# Mutations in a minibinder against D-glycerate 2-kinase

Target, D-glycerate 2-kinase from Methylobacteriaceae: MTGPRYVEEHTAQWRGVSLRIQWEPRFLNTNALAQPGHLQIESTAPRRAPLPITETGYLSWFTAPALVQESGGPVAFVLQWLDAEASGPAWAQAEGDRQQLTLFG

Starting binder: SSYEELIKEFARVAEEILKLQKQLFEALRRYRENPDAEVEEEIERLRKEIEKLSAKLMRLAREIERAEQ

A model of the two together, with the target as the first chain:
Amino acid sequence: MTGPRYVEEHTAQWRGVSLRIQWEPRFLNTNALAQPGHLQIESTAPRRAPLPITETGYLSWFTAPALVQESGGPVAFVLQWLDAEASGPAWAQAEGDRQQLTLFG
Amino acid sequence: SSYEELIKEFARVAEEILKLQKQLFEALRRYRENPDAEVEEEIERLRKEIEKLSAKLMRLAREIERAEQ
């Protein structure tokens, strides 16, 4: 039982979607072992809008604090990840289908 | 399981998750450069496995917190 647990709170925008990003660099409140950090990512406007990383607009994700730091912090990490996944198979497919449906818009 | 066993298992599962995440990000890079059905299947398999292990890690964390009383 050791140091205080803290959660960073961040907001960001990705392609018109507002996000809430919570980052815990030390997920367990113990010094016993090296441990992962924890992200919580949520679409807040539109509420629970789908994202390339979550269809429900909420994701709980463990990751290395070093990777987050190398990206420039939790917001930068998440935005870069969203961009990478937006080019991936699931999101590209859904976006294409959506665009097809609005062609005569 | 004892507290020490829970901590060891948490570390093991966390390490596996991080290993799979590195594979996932590399596969996403490869797919962006050259869309391919085999890479698409790899990405989906990795996501499912990471999700499964992440649920396990969260359960272990709750058990560790209870055992710390």

All structures and outcomes here are computed predictions, and none has been confirmed by experiment.

## A14L

The binder mutation A14L, in helix 1, is predicted to impair binding. Leucine rests against target P36 as alanine does, gaining no new partner. Binder Q21 meanwhile trades its hydrogen bond to the target F62 backbone for one to target W61 and stops packing against target T63, suggesting that the extra bulk disturbs the fit.

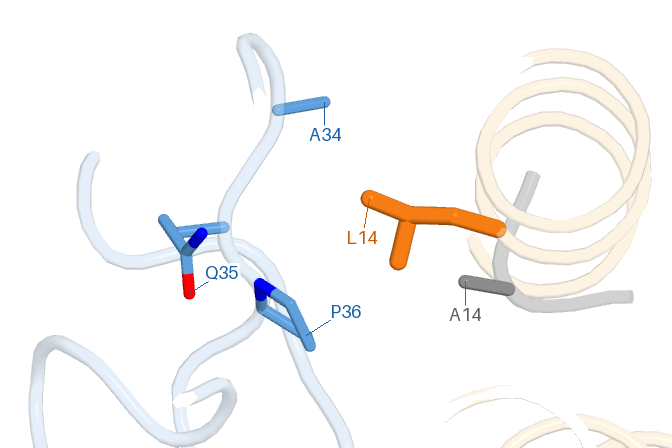
A14L beside target A34, Q35 and P36, with the old side chain gray, the new one orange and target residues blue. The close-ups each come from a single predicted structure, whose polar contacts are dashed; the description keeps to bonds found in a majority of the models.

## I7L, E40P, I43R and A61L

Together, I7L, E40P, I43R and A61L are predicted to diminish binding. Binder L7 reaches target L33, and position 61 stays against target F27. However, binder positions 31, 40 and 43 all lose their packing against target P89. That loss may matter, as may a proline in helix 2, but neither is isolated.

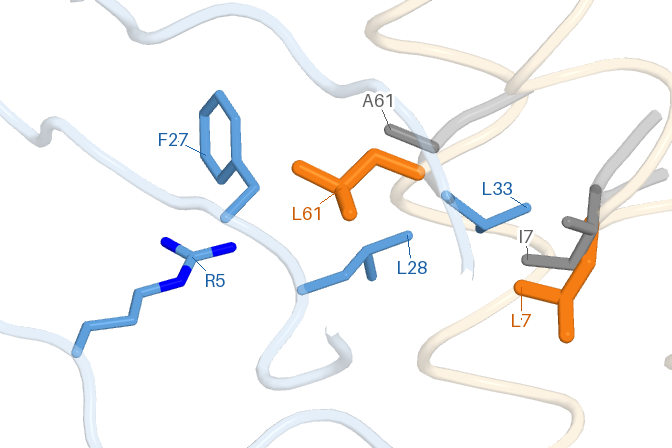
A61L and I7L with target R5, F27, L28 and L33.

## M58V, A61L and E65K

The helix 2 combination M58V, A61L and E65K is predicted to be severely damaging. In the incumbent, M58 contacts target F27 and F62, A61 meets target F27, and E65 forms a salt bridge with target R5. The candidate cannot be placed reliably on the target, so its contacts offer no explanation.

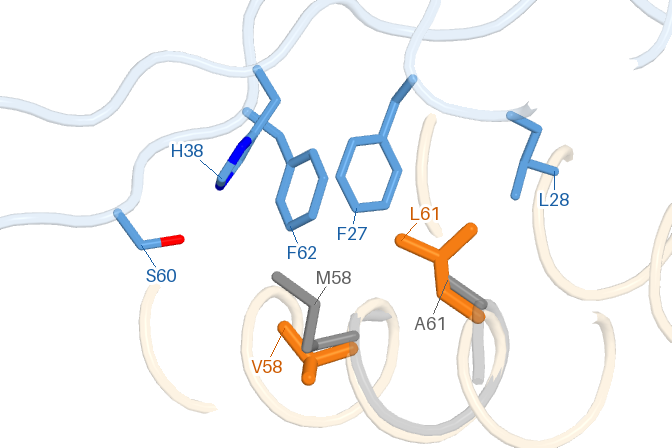
A61L and M58V overlaid on the incumbent's pose, near target F27, H38 and F62.

## S54D

S54D, in helix 2, is predicted to improve binding and is carried forward. Serine only grazes target F62, whereas aspartate packs against it and hydrogen-bonds to its backbone. The longer side chain plausibly brings an acceptor within reach of this target strand. Binder L28 and M58 also gain contacts with target A84 and H38, respectively.

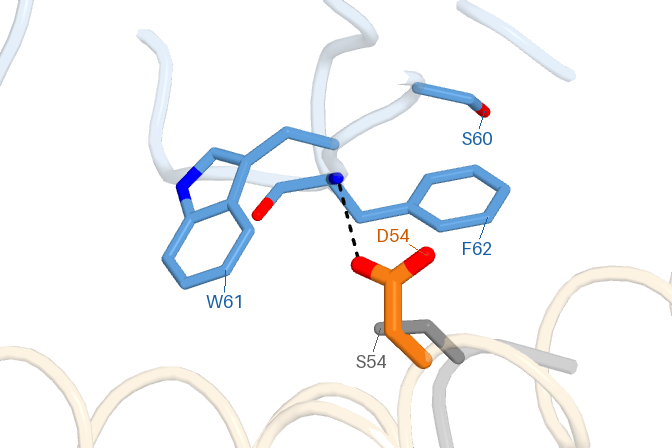
S54D alongside target S60, W61 and F62.

## A11N, E51L, E65R and E68L

Adding A11N, E51L, E65R and E68L is predicted to boost binding, making this candidate the incumbent. Binder N11 hydrogen-bonds to the target A34 backbone, which an alanine side chain cannot do. Leucines 51 and 68 replace largely unengaged glutamates and meet target W61 and T2, respectively. Arginine 65 exchanges the salt bridge to target R5 for one to target E24 and bonds to the target F27 backbone, though it lies near the like charge of R5. The credit belongs to the set.

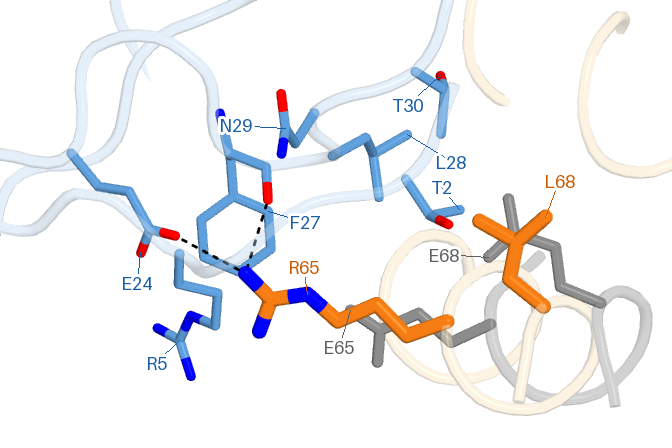
E65R and E68L with target T2, R5, E24 and F27.

## I17L, L18M, F25Y and E40L

The candidate carrying I17L, L18M, F25Y and E40L is predicted to impair binding greatly. Binder Y25 keeps its aromatic partners, target F77 and W81, and adds hydrogen bonds to target W61 and T63. Position 18 shifts from target T63 to P36, while positions 17 and 40 keep their contacts. Binder L24 and L51 lose their packing against target W61, as does binder D54 against target F62, so the new bonds may come at the cost of a close fit.

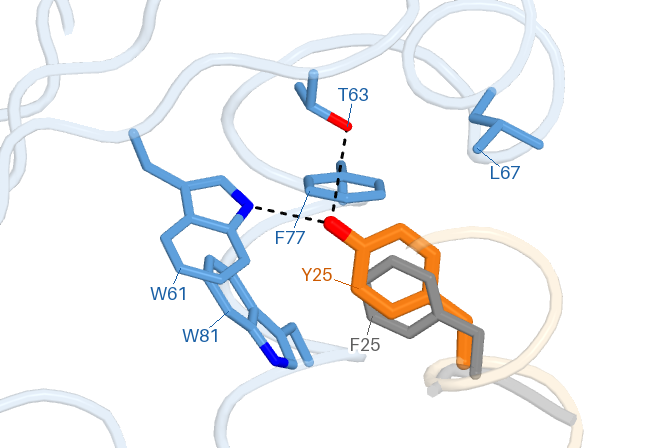
F25Y among target W61, T63, L67, F77 and W81.

## F10Y, L24F and I43K

F10Y, L24F and I43K are jointly predicted to be advantageous and enter the incumbent. In helix 1, Y10 keeps contact with target L28 but loses target P36, while the broader F24 spans target W61 and W81, where leucine meets only W61. In helix 2, K43 turns a marginal contact with target E85 into a salt bridge. Aromatic packing and charge pairing could both contribute.

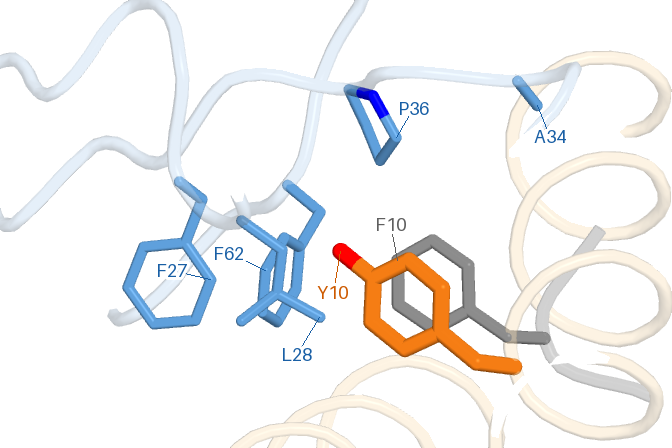
F10Y near target F27, L28 and P36.

## E15A, L28Q and D54L

Combining E15A, L28Q and D54L is predicted to diminish binding sharply. No dependable binding geometry emerges. The incumbent's E15 is peripheral, but its L28 lies against target A84 and E85, and its D54 hydrogen-bonds to target S60 and the F62 backbone. Leucine cannot supply those bonds, and glutamine makes a packing position polar, so either could be responsible.

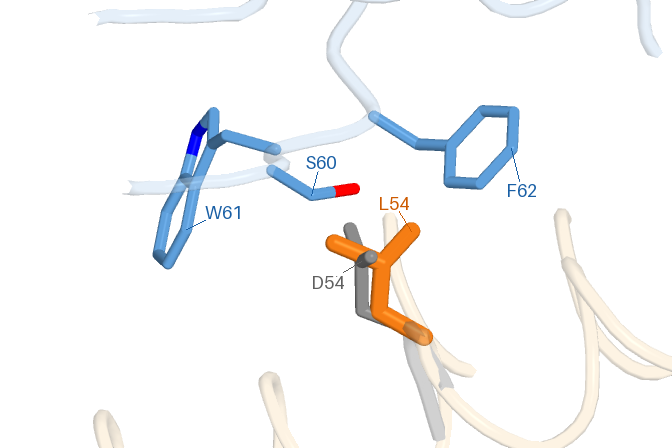
D54L superimposed on the incumbent's pose, beside target S60, W61 and F62.

## I17R

I17R, in helix 1, is predicted to be damaging. Isoleucine hardly reaches target F62, while arginine packs against it and bonds to its backbone. Yet binder A14 loses target P36, and binder L18 loses target T63 and A64. The new hydrogen bond apparently fails to repay the lost packing.

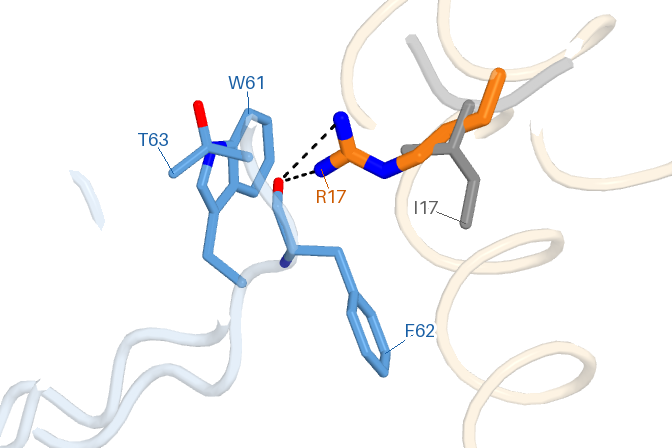
I17R with target W61, F62 and T63.

## L68Q

Near the binder's C terminus, L68Q is predicted to be tolerated, and the incumbent stands. Leucine packs against target T2, whereas glutamine only brushes target M1 and T2. This outlying contact seems to contribute little.

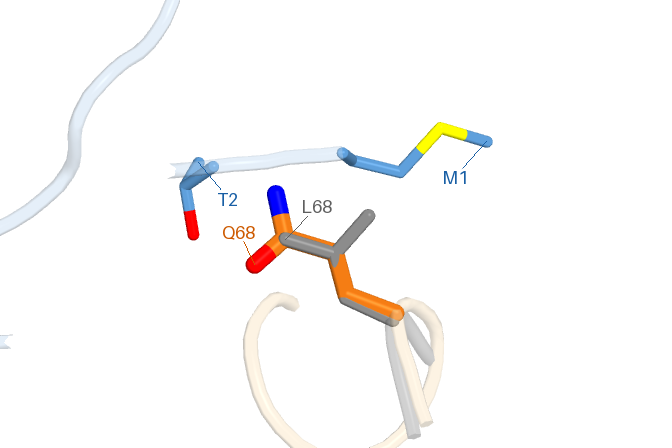
L68Q next to target M1 and T2.

## L28W

The helix 1 mutation L28W is predicted to impair binding. Leucine contacts target A84 and E85, while tryptophan covers target Q80, W81 and A84. Binder F25 loses target W61 and W81, and binder L18 loses target T63. The large ring may displace useful packing that new contacts with target T30 and A34 do not replace.

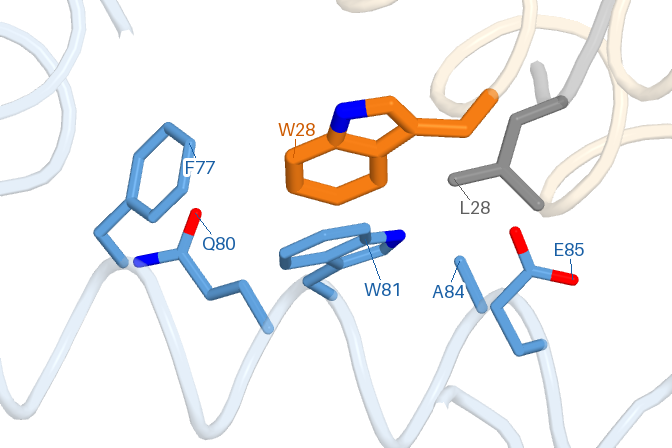
Binder L28W against target Q80, W81, A84 and E85.

## Q21V, R47F and D54N

Q21V, R47F and D54N together are predicted to leave binding about unchanged and are not adopted. Binder V21 gives up glutamine's hydrogen bonds but still lies against target W61 and T63. Binder F47 replaces a salt bridge to target E85 with packing against target W61, and binder N54 retains a bond to the target F62 backbone. Added nonpolar contact may offset the polar losses.

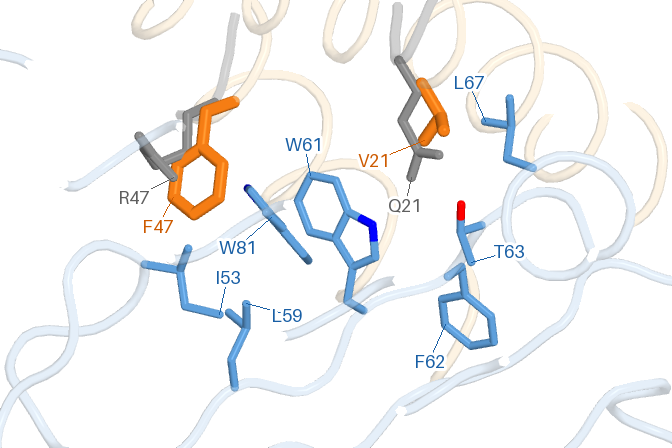
Q21V and R47F with target I53, W61, F62 and T63.

## I7W, L51A, L57V and R65E

The set I7W, L51A, L57V and R65E is predicted to be highly damaging. Binder W7 gains target L28 and T30, and binder V57 keeps target F62. Alanine 51 no longer reaches target W61, and glutamate 65 loses target R5, E24 and F27. Binder D54 and M58 also lose packing against target W61 and H38, respectively. Weaker contact along helix 2 is a possible cause.

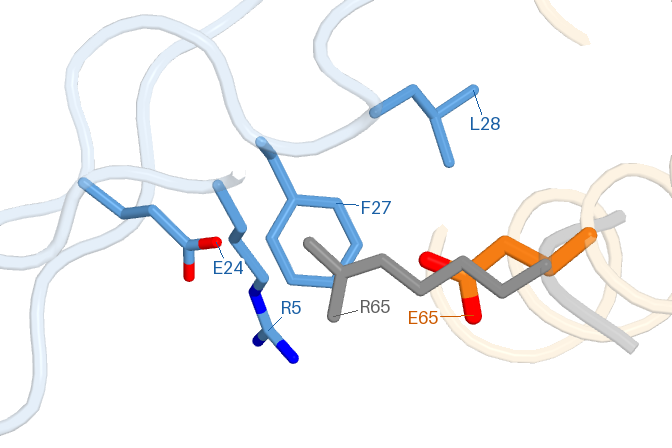
R65E near target R5, E24, F27 and L28.

## L28N, R47K, M58L and A61W

With L28N, R47K, M58L and A61W, binding is predicted to diminish greatly. Binder N28 scarcely meets the target helix that leucine packs against, and binder K47 lacks the salt bridge to target E85. Leucine 58 keeps only target F62. Tryptophan 61 spreads beyond target F27 onto target R5 and L28, perhaps crowding binder R65, which loses its salt bridge to target E24.

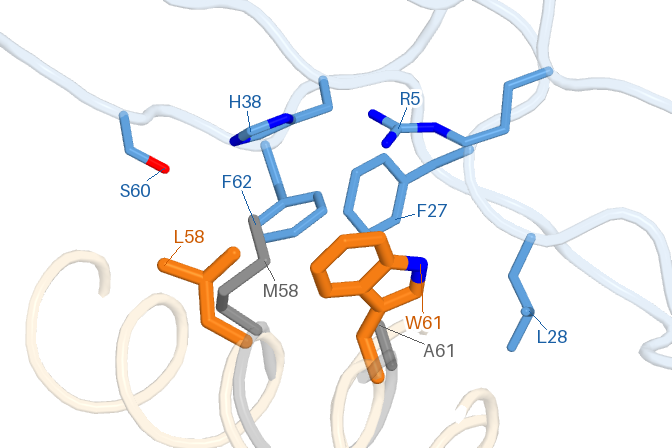
M58L and A61W with target R5, F27, L28 and F62.

## M58L

Alone, M58L is predicted to be neutral, and the incumbent keeps methionine. Leucine loses target H38 but holds target F27 and F62, which appear to be the more relevant partners. The preceding candidate's large decline therefore probably involves its other mutations.

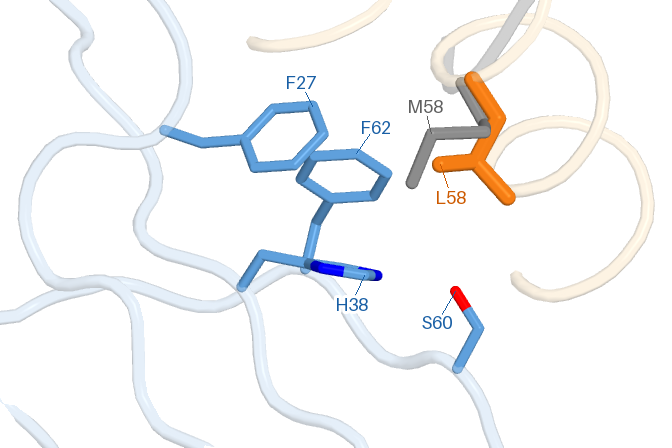
M58L among target F27, H38, S60 and F62.

## Q21V, D54N and R65E

The combination of Q21V, D54N and R65E is predicted to be tolerated, without displacing the incumbent. Binder V21 keeps only its packing against target T63, binder N54 bonds to the target S60 backbone, and binder E65 makes no lasting contact. Binder Y10 and N11 engage target T30, possibly compensating. Arginine 65 is dispensable here, so R65E alone may not explain the decline seen alongside I7W, L51A and L57V.

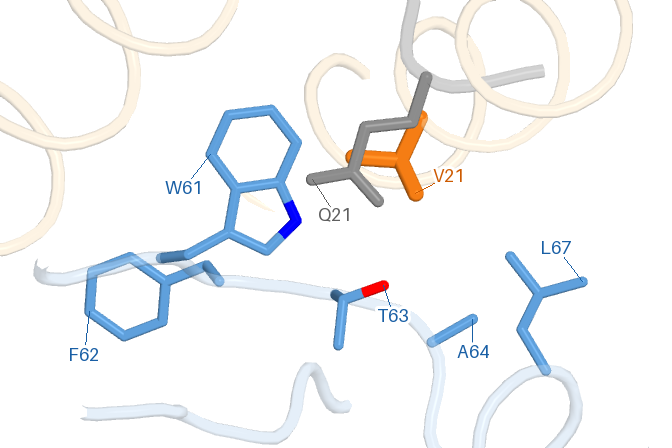
Q21V beside target W61, F62 and T63.

## I7M, Q21V and R32G

Little change in binding is predicted for I7M, Q21V and R32G, which are not carried forward. Binder M7 reaches target L28 and A32, where isoleucine only skims target T30. Valine 21 again packs without hydrogen bonds, and glycine 32 relinquishes target A84. These effects may be small or may cancel.

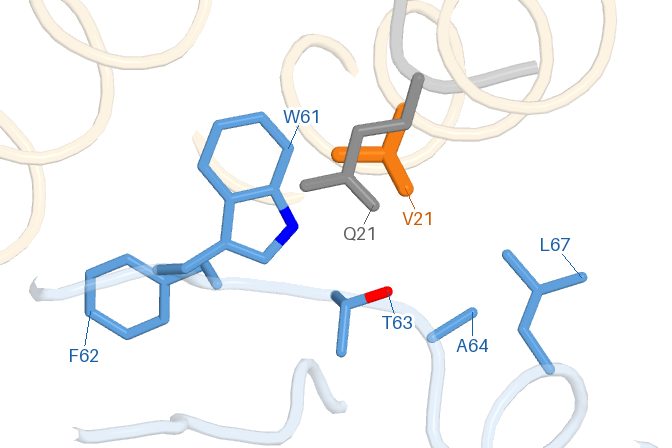
Q21V with target W61, T63, A64 and L67.

## The final design and what the target favors

The best design is the candidate that introduces F10Y, L24F and I43K on top of S54D, A11N, E51L, E65R and E68L. It is predicted to bind far better than the starting binder, with a confidently modelled interface.

Final sequence: SSYEELIKEYNRVAEEILKLQKQFFEALRRYRENPDAEVEEEKERLRKEILKLDAKLMRLAREIRRALQ

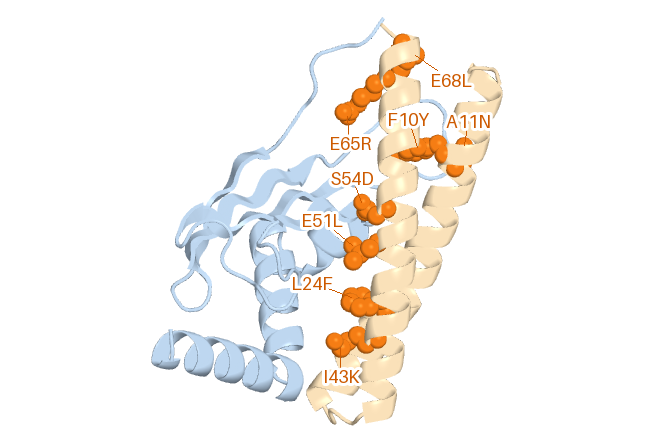
The final complex, with the target pale blue, the binder pale orange and side chains that differ from the start as orange spheres.

The predictions favor a hydrogen-bonding side chain at binder position 54, facing the target strand from S60 to F62. Aspartate here is the only gain traced to a single mutation, and asparagine is tolerated in combinations.

Around it, they favor nonpolar packing against the target's aromatic residues. Binder F24 and F25 cover target W61 and W81, binder I50 and L51 meet target W61, and binder L57 meets target F62. Methionine or leucine at position 58 spans target F27 and F62. Toward the edges, binder K43 and R47 pair with target E85, and binder R65 with target E24, although either arginine can be replaced in some combinations. Position 21 accepts valine in every combination tried, and position 68 accepts glutamine.

The predictions disfavor leucine for alanine at binder position 14, arginine at 17 and tryptophan for leucine at 28, each of which costs neighboring contacts. Polar residues at 28, leucine at 54 and larger replacements for binder A61 also look unfavorable, though only in combinations. Overall, they favor new contacts that leave the surrounding packing intact.